A histidine on a helix, its ring able both to hydrogen-bond and to nestle against nonpolar groups, marks one end of this site on a PAS fold-containing protein from Cytophagales. The site also spans a largely hydrophobic helix, strands and polar loops. The binder was a 120-residue nanobody.

Target sequence: MEVNAQQQLLKLLPLFHRSPVAMARVDAQGFIHQLNPKAVQLMMPMVAHLGLSGDNLLDTLTGFLPSVGRAVTNFKPEFGMIIEQEPYRIRLMIDSTLIERQFSLTVEKISSDSLLIFFEDLTDLLTKVNLLHQRS

Starting nanobody: QVQLVESGGGMVQPGGSLRLSCAASGFTNSDEDMSWVRRAPGKGPEWVSYIFAIEGTKIYADSVKGRFTISRDNAKNTLYLQMNSLKPEDTALYYCARHANEGDRRRLYWGQGTQVTVSS

In silico complex, binder last:
């Protein structure tokens, strides 16, 4: 039993770590329990821009998107989808330049004290889509 | 007594190289995620590189990809940042950071930093 569980965990780690989608699990107050590498990549510039401690993902996201904080606070069921693939625009400081990025955000409550957060930077994809539409 | 002591900074000309070290004590660095963060004059902190405990996955800021390499030497409990092809915009105070798992939460610790100055 225990050896098989360890083998399964080792198989799951590359999926989590190499995912192109930022993934995190946080508690009900937004404090981080797990992050994958993409989540670190996307979160850290936001944390730097806001001057936050970086241990609370909901605080970070709410700092750019107050409606996210309200959606989580207003969601009373024990589980369910709070936000499902909603697009948002945020401005980030990159190399001393403030630029706009477009994100897809998903927030799901999986228990009374645990949230899953998925977010994906759509900016490059939307640029590629615009290039395809320019063909005529 | 958890400590992180950065070293290896200094002055270097553009195109040069430096290797930063972060000696860890009071914890085993390979058991936790570690990172390098820098603070340029008059600017807020900017993450540079991150290494995950499990699998040793490494990620880099776009501005340093291909030039910087994060690594660790578990026998010496030391984290490294190899910096090649240095540019004036790399001038900053560089901190090594520990991403500690404390209970169910993560907490960030860092040292006092080591200065890197890139100028002609």
């Amino acid at each position: 039993m225990e050896v098989n569980a360890q083998q399964q965990l080792l198989k799951l780690l590359p999926l989590f770590h190499r995912s192109p989608v930022a993934m995190a699990r946080v508690d009900a107050q937004g404090f981080i329990h797990q992050l994958n590498p993409k989540a670190v990549q996307l979160m850290m510039p936001m944390v730097a821009h806001l001057g936050l401690s970086g241990d609370n993902l909901l605080d970070t996201l709410t700092g750019f998107l107050p409606s996210v904080g309200r959606a989580v606070t207003n969601f009373k069921p024990e589980f369910g989808m709070i936000i499902e693939q909603e697009p948002y625009r945020i401005r980030l400081m990159i190399d001393s330049t403030l630029i706009e990025r477009q994100f897809s955000l998903t927030v799901e409550k999986i228990s009374s004290d645990s949230l899953l957060i998925f977010f994906e930077d759509l900016t490059d994809l939307l640029t590629k889509v615009n290039l395809l539409h320019q063909r005529s | 007594q958890v400590q992180l002591v950065e070293s290896g900074g200094g002055m270097v000309q553009p195109g040069g190289s430096l290797r930063l070290s972060c000696a860890a004590s009071g914890f085993t660095n390979s058991d936790e995620d570690m990172s390098w963060v820098r603070r340029a004059p008059g600017k807020g902190p900017e993450w540079v590189s991150y290494i995950f405990a499990i699998e040793g996955t490494k990620i880099y800021a776009d501005s340093v990809k291909g030039r910087f390499t994060i690594s660790r030497d578990n026998a010496k409990n030391t984290l490294y940042l190899q910096m090649n092809s240095l540019k004036p915009e790399d001038t900053a105070l560089y901190y090594c950071a520990r991403h500690a798992n404390e209970g169910d939460r993560r907490r960030l610790y860092w040292g006092q930093g080591t200065q890197v100055t890139v100028s002609s």

All structures and binding effects were computed, not measured, and may be mistaken. Numbering is sequential along each chain, not by an antibody scheme. Changes always name binder residues, and each variant was built on, and compared with, the best design so far.

## Variant 1

In CDR2, p.Phe52Leu/p.Glu55Asp replaced a ring lying against target His17, Asn36 and Pro37, and a glutamate that touched target Leu13 and hydrogen-bonded to His17. In silico, this looked like a downgrade. The binder shifted, Leu52 missed Asn36, and Asp55 had no steady partner. The smaller side chains probably fitted this patch less well.

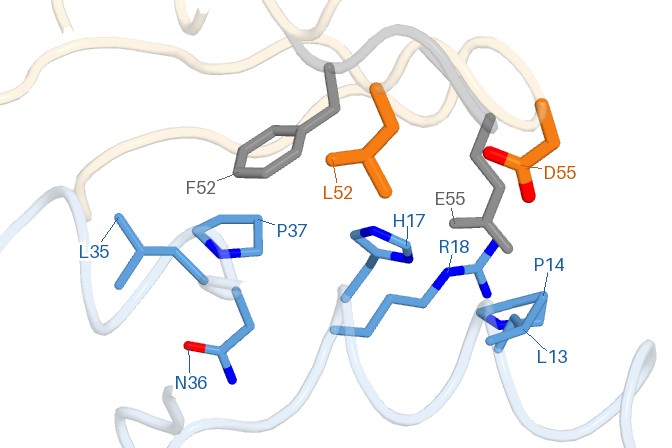
p.Phe52Leu/p.Glu55Asp near target Leu13, His17, Asn36 and Pro37, with old side chains gray, new ones orange and target residues blue. The close-ups each come from a single predicted structure, whose polar contacts are dashed; the text goes by what most predictions agree on, which may be fewer bonds.

## Variant 2

In CDR3, p.Asp104Leu/p.Arg105Tyr altered an aspartate whose backbone bonded to target His33, and an arginine that paired with target Asp27 and rested on Phe31. Predicted binding was impaired. No reliable pose emerged, possibly because tyrosine cannot form that salt bridge.

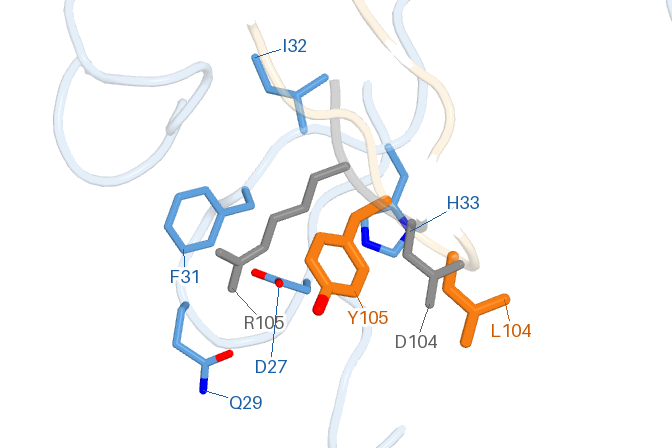
p.Asp104Leu/p.Arg105Tyr near target Asp27, Phe31 and His33.

## Variant 3

p.Phe52Trp/p.Arg105Phe enlarged the ring beside target His17 and Pro37 and removed the charge facing target Asp27. The binder was predicted to bind far less avidly. Its placement was uncertain, but crowding and a missing salt bridge could both have contributed.

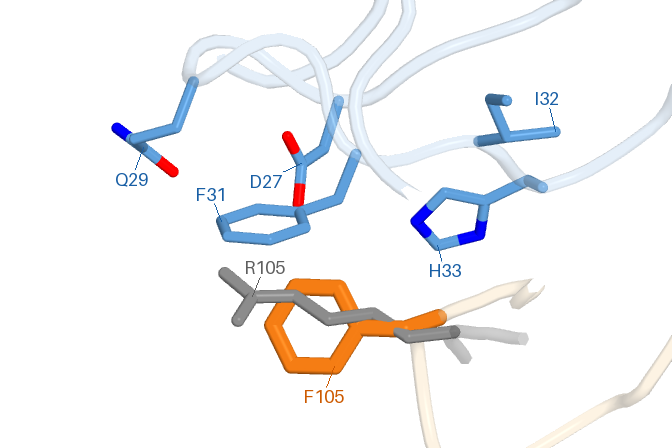
p.Arg105Phe near target Asp27 and Phe31.

## Variant 4

p.Glu55Asp/p.Gly56Asn shortened the CDR2 acid bonded to target His17 and replaced a glycine with no stable contact. The computed consequence was roughly preserved binding. Neither new residue engaged the target steadily, suggesting that the glutamate's contacts were worth little here.

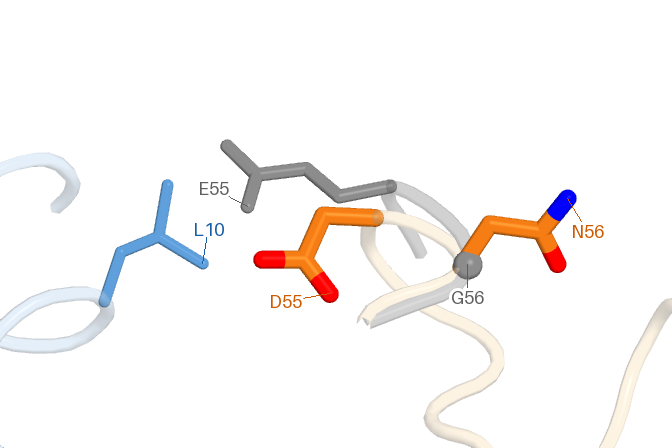
p.Glu55Asp/p.Gly56Asn near target Leu10, with the old binder overlaid on the new pose.

## Variant 5

p.Phe52Leu/p.Asp104Leu replaced the ring against target His17, Asn36 and Pro37 and the acid against target His33. The model suggested that this hindered recognition. Leu104 retained the His33 contacts, but Leu52 reached only His17, and binder Ile54 and Ile59 lost some packing. This points to the missing ring, though neither change was tested alone.

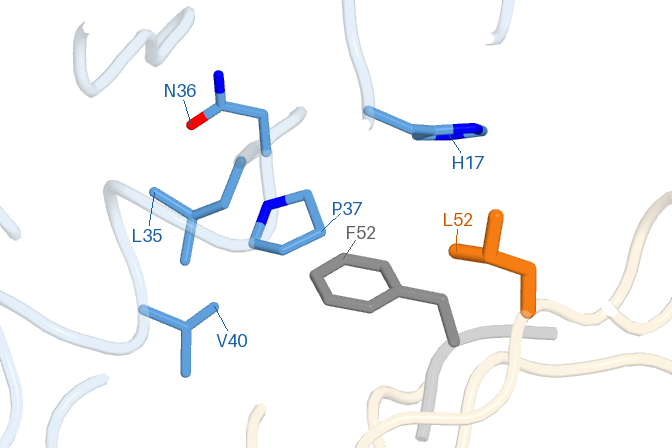
p.Phe52Leu near target His17, Asn36 and Pro37.

## Variant 6

p.Tyr50Met/p.Arg105Thr exchanged the CDR2 tyrosine on target Val40 and the arginine on target Asp27 and Phe31. The binder was expected to bind less tightly. The model could not place it dependably. Threonine is short and neutral, and flexible methionine may substitute poorly for a flat ring.

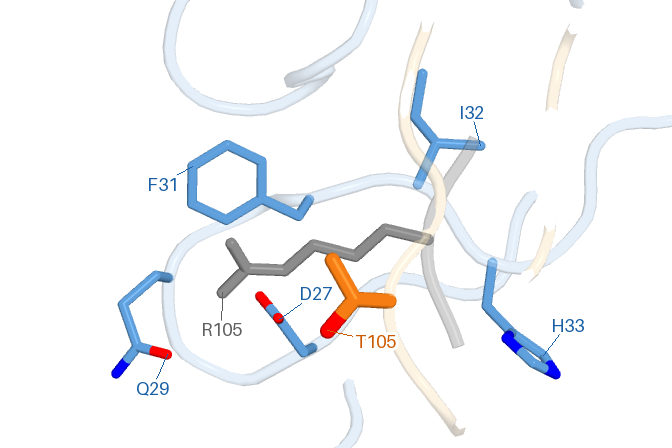
p.Arg105Thr near target Asp27 and Phe31.

## Variant 7

p.Asp104Thr/p.Arg106Leu changed CDR3 residues whose backbones bonded to target His33 and Ile32, respectively. Checked in silico, it looked like an upgrade, and both changes were carried forward.

The backbone bonds survived, and Leu106 added packing against target His33, plausibly sheltering them from water. In CDR2, Glu55 left target His17 for a salt bridge with target Arg18, while binder Thr57 and the Ile54 backbone bonded to the histidine.

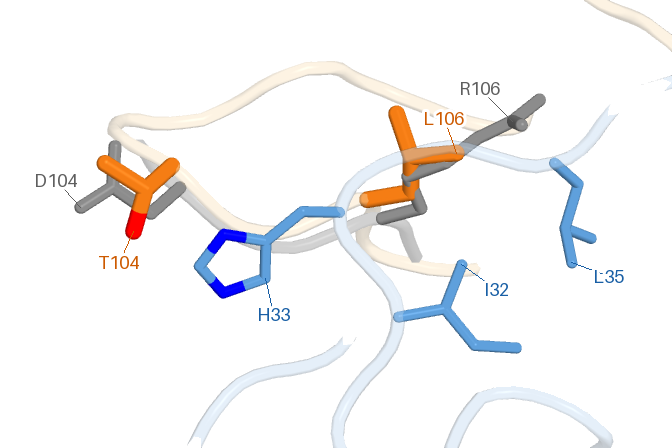
p.Asp104Thr/p.Arg106Leu near target Ile32, His33 and Leu35.

## Variant 8

p.Ile54Met/p.Arg105Leu replaced the CDR2 isoleucine against target Leu13 and His17, and the arginine paired with target Asp27. What followed for modelled binding was severe impairment. No trustworthy pose was obtained, but leucine, though able to pack, offers Asp27 no countercharge.

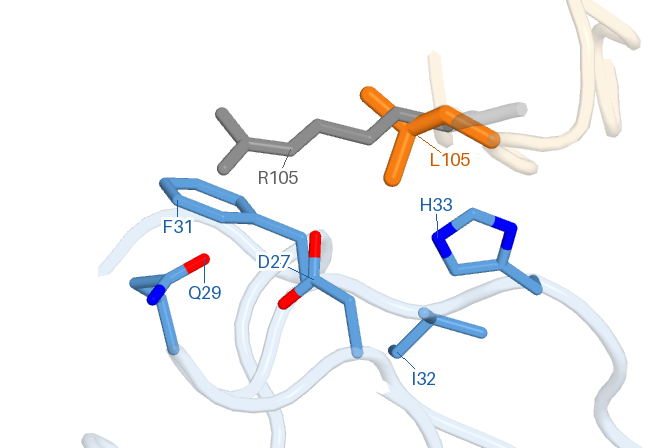
p.Arg105Leu near target Asp27 and Phe31.

## Variant 9

p.Tyr50Arg/p.Leu108Asp put charges where tyrosine met target Val40 and a CDR3 leucine grazed target Ser53. By prediction, the binder bound far less avidly. Its pose was unresolved. Arginine may suit the nonpolar valine poorly, and the new acid might repel target Asp55.

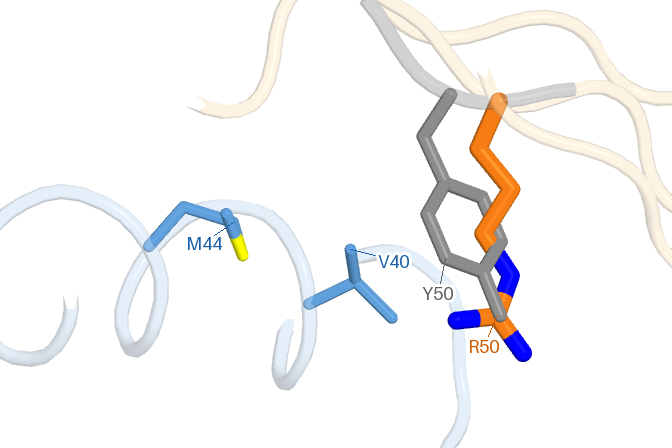
p.Tyr50Arg near target Val40 and Met44.

## Variant 10

p.Glu55Asp/p.Thr104Gly shortened the acid now paired with target Arg18 and removed a side chain resting on target His33. The predicted consequence was strengthened binding, and both changes were kept.

Binder Asp55 touched target Leu13 and His17 and hydrogen-bonded to the latter. Gly104 retained the backbone bond to target His33, which evidently needed no side chain. Binder Arg105 gained a bond to target Gln29, and framework Trp47 reached target Gly54. Since aspartate found no steady partner in earlier variants, its fit probably depended on the surrounding changes.

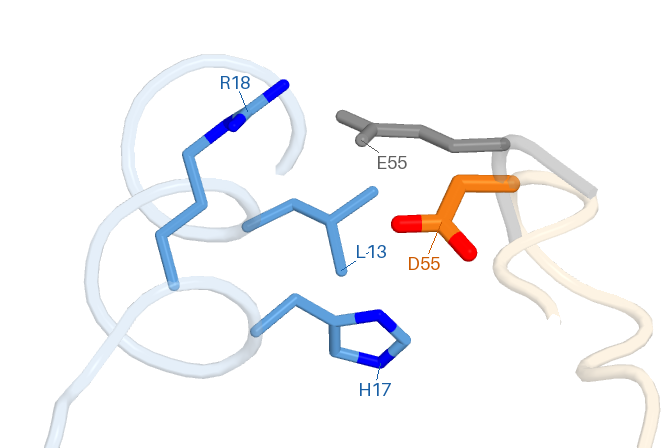
p.Glu55Asp near target Leu13, His17 and Arg18.

## Variant 11

p.Ile54Asp alone made the residue against target Leu13 acidic. The model suggested that this greatly hindered recognition. Asp54 still touched Leu13 and even bonded to target His17, but packing on target Met44, Ala48 and Gly54 diminished. A hydrogen bond probably could not repay the cost of placing a charge against leucine.

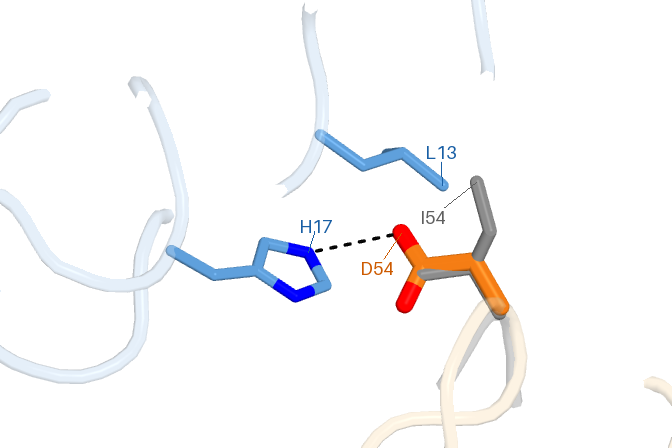
p.Ile54Asp near target Leu13 and His17.

## Variant 12

p.Tyr50Trp/p.Asp55Asn enlarged the ring on target Val40 and neutralized the acid bonded to target His17. This left the modelled binder holding far less tightly. Trp50 still met Val40, but binder Ile59 no longer did, and Asn55 disengaged. Extra bulk and a weaker hydrogen-bond acceptor are both plausible causes.

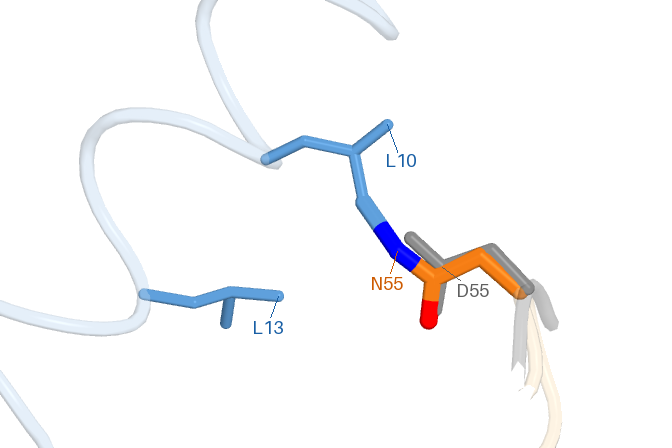
p.Asp55Asn near target Leu10 and Leu13, with the old binder overlaid on the new pose.

## Variant 13

p.Lys58Gln/p.Leu108Thr changed a CDR2 lysine without a lasting partner and the leucine brushing target Ser53. In silico, it looked like a wash and was not kept. Gln58 stayed unengaged. Thr108 hydrogen-bonded to target Asp55, a gain perhaps offset by binder Trp47 leaving target Gly54.

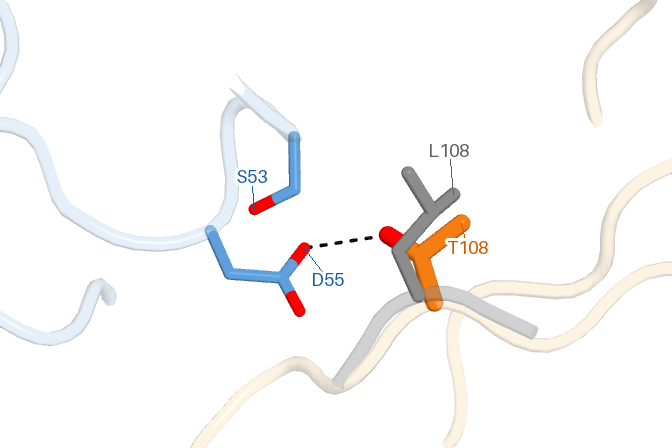
p.Leu108Thr near target Ser53 and Asp55.

## Variant 14

p.His99Phe/p.Leu108Thr replaced an unengaged CDR3 histidine and the same leucine near target Ser53. Impaired binding followed in the prediction. Phe99 reached target Met44 and Thr108 bonded to target Asp55, but binder Glu46, Trp47 and Ile59 lost target Ala48, Gly54 and Met44, respectively. The new ring may have displaced more useful packing.

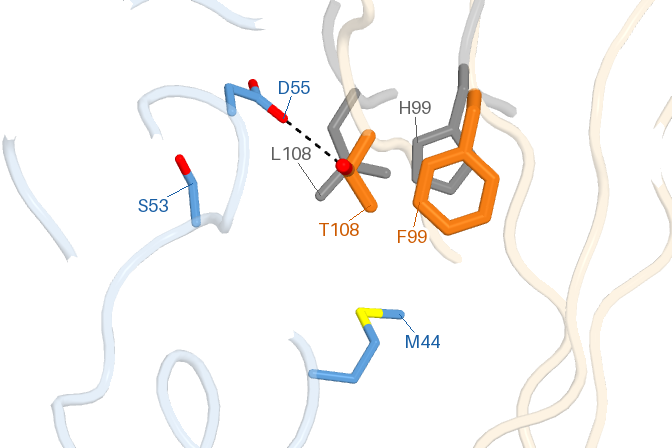
p.His99Phe/p.Leu108Thr near target Met44, Ser53 and Asp55.

## Variant 15

p.Tyr50Leu/p.Leu106Phe removed the ring on target Val40 and added one where leucine met target Ile32 and His33. Far less avid binding was expected. With no credible pose, the cause stayed open: Leu50 may have been too small, or Phe106 too bulky for the backbone pairing.

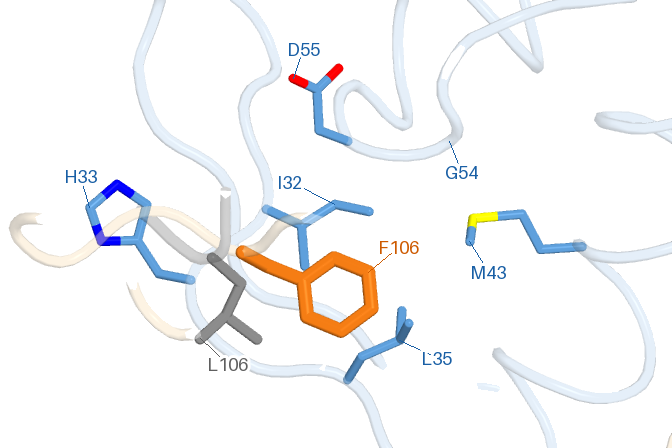
p.Leu106Phe near target Ile32, His33 and Leu35.

## Variant 16

p.Leu108Gln alone replaced the leucine skimming target Ser53. The computed consequence was stronger binding, and the change was retained. Gln108 hydrogen-bonded to the backbone of target Ser53 and to target Asp55, also lying against the latter. Its long amide apparently suited this polar loop well enough to outweigh the loss of binder Arg107's salt bridge to that aspartate.

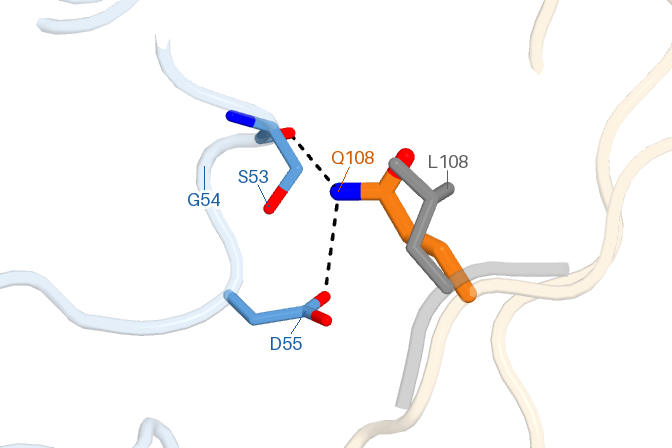
p.Leu108Gln near target Ser53, Gly54 and Asp55.

## Variant 17

p.Phe52Ile/p.Leu106Thr replaced the ring now nestled among target His17, Leu35, Asn36, Pro37 and Val40, and the leucine on target His33. Modelling suggested poorer recognition. The binder shifted, and Ile52 kept only His17 and Pro37. Thr106 still paired with target Ile32 but traded His33 packing for a bond to its backbone. Reduced nonpolar contact was a likely cause.

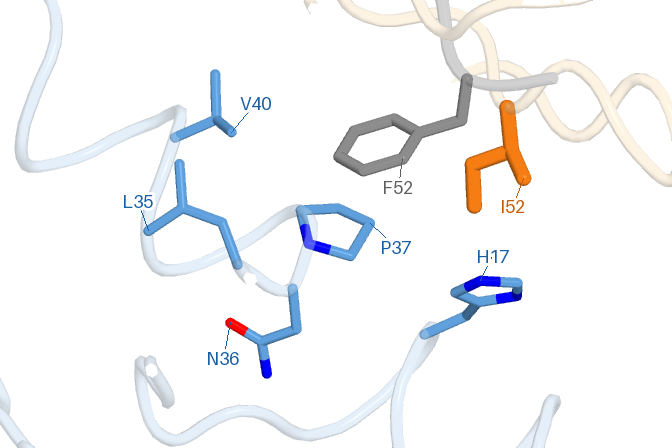
p.Phe52Ile near target His17, Leu35, Pro37 and Val40.

## Variant 18

p.His99Tyr/p.Gln108Thr changed the unengaged histidine and the glutamine bridging target Ser53 and Asp55. The binder was predicted to bind far less tightly. Thr108 held target Asp55 but not Ser53, and Tyr99 met target Met44. Although binder Arg107 regained its salt bridge, framework packing thinned and binder Glu46 neared the like-charged target Asp95. Both the shorter reach and the intruding ring may have mattered.

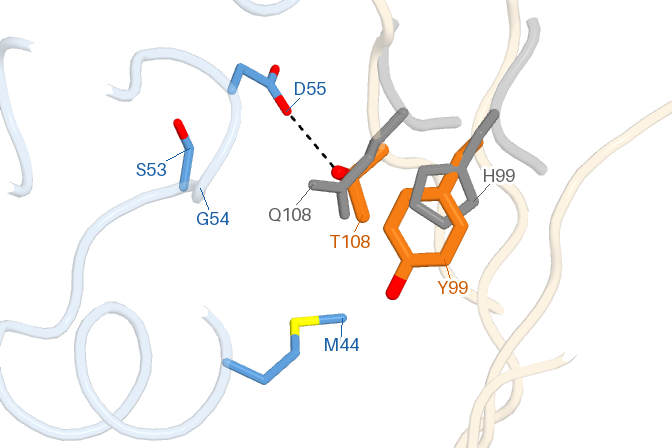
p.His99Tyr/p.Gln108Thr near target Met44, Ser53 and Asp55.

## The resulting design

Variant 16 was the best overall. It carried p.Glu55Asp/p.Asp104Gly/p.Arg106Leu/p.Leu108Gln and was predicted to bind far better than the start, with a confidently modelled interface.

Final nanobody: QVQLVESGGGMVQPGGSLRLSCAASGFTNSDEDMSWVRRAPGKGPEWVSYIFAIDGTKIYADSVKGRFTISRDNAKNTLYLQMNSLKPEDTALYYCARHANEGGRLRQYWGQGTQVTVSS

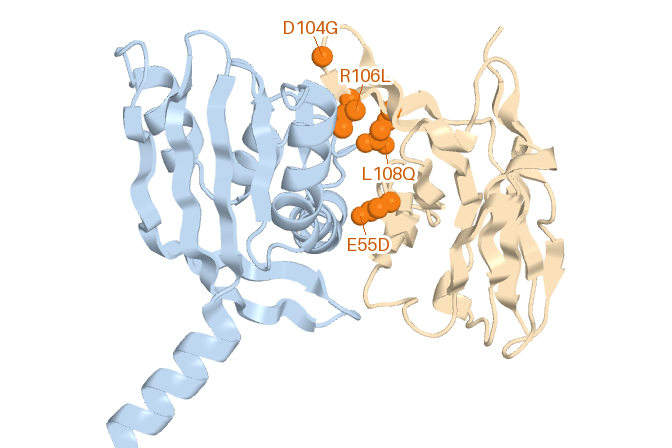
The final complex, with the target pale blue, the binder pale orange and side chains differing from the start as orange spheres.

## What this target wants

The predictions favored a nonpolar core over the target's helices: binder Phe52 between target His17 and Pro37, Tyr50 on target Val40, Ile54 on target Leu13, and Trp47 and Ile59 around target Val40 and Met44. At its edge, binder Asp55 suited target His17 in the final context.

In CDR3, they favored backbone bonds to the target strand from Gly104 and Leu106, with the leucine covering target His33. They also favored a long cation, Arg105, facing target Asp27, and a long amide, Gln108, spanning target Ser53 and Asp55.

They argued most directly against an acid at binder position 54. Every variant that replaced Tyr50, Phe52 or Arg105, or put a larger ring at 99, also fared worse, though always alongside another change. New contacts tended not to help when existing packing was lost.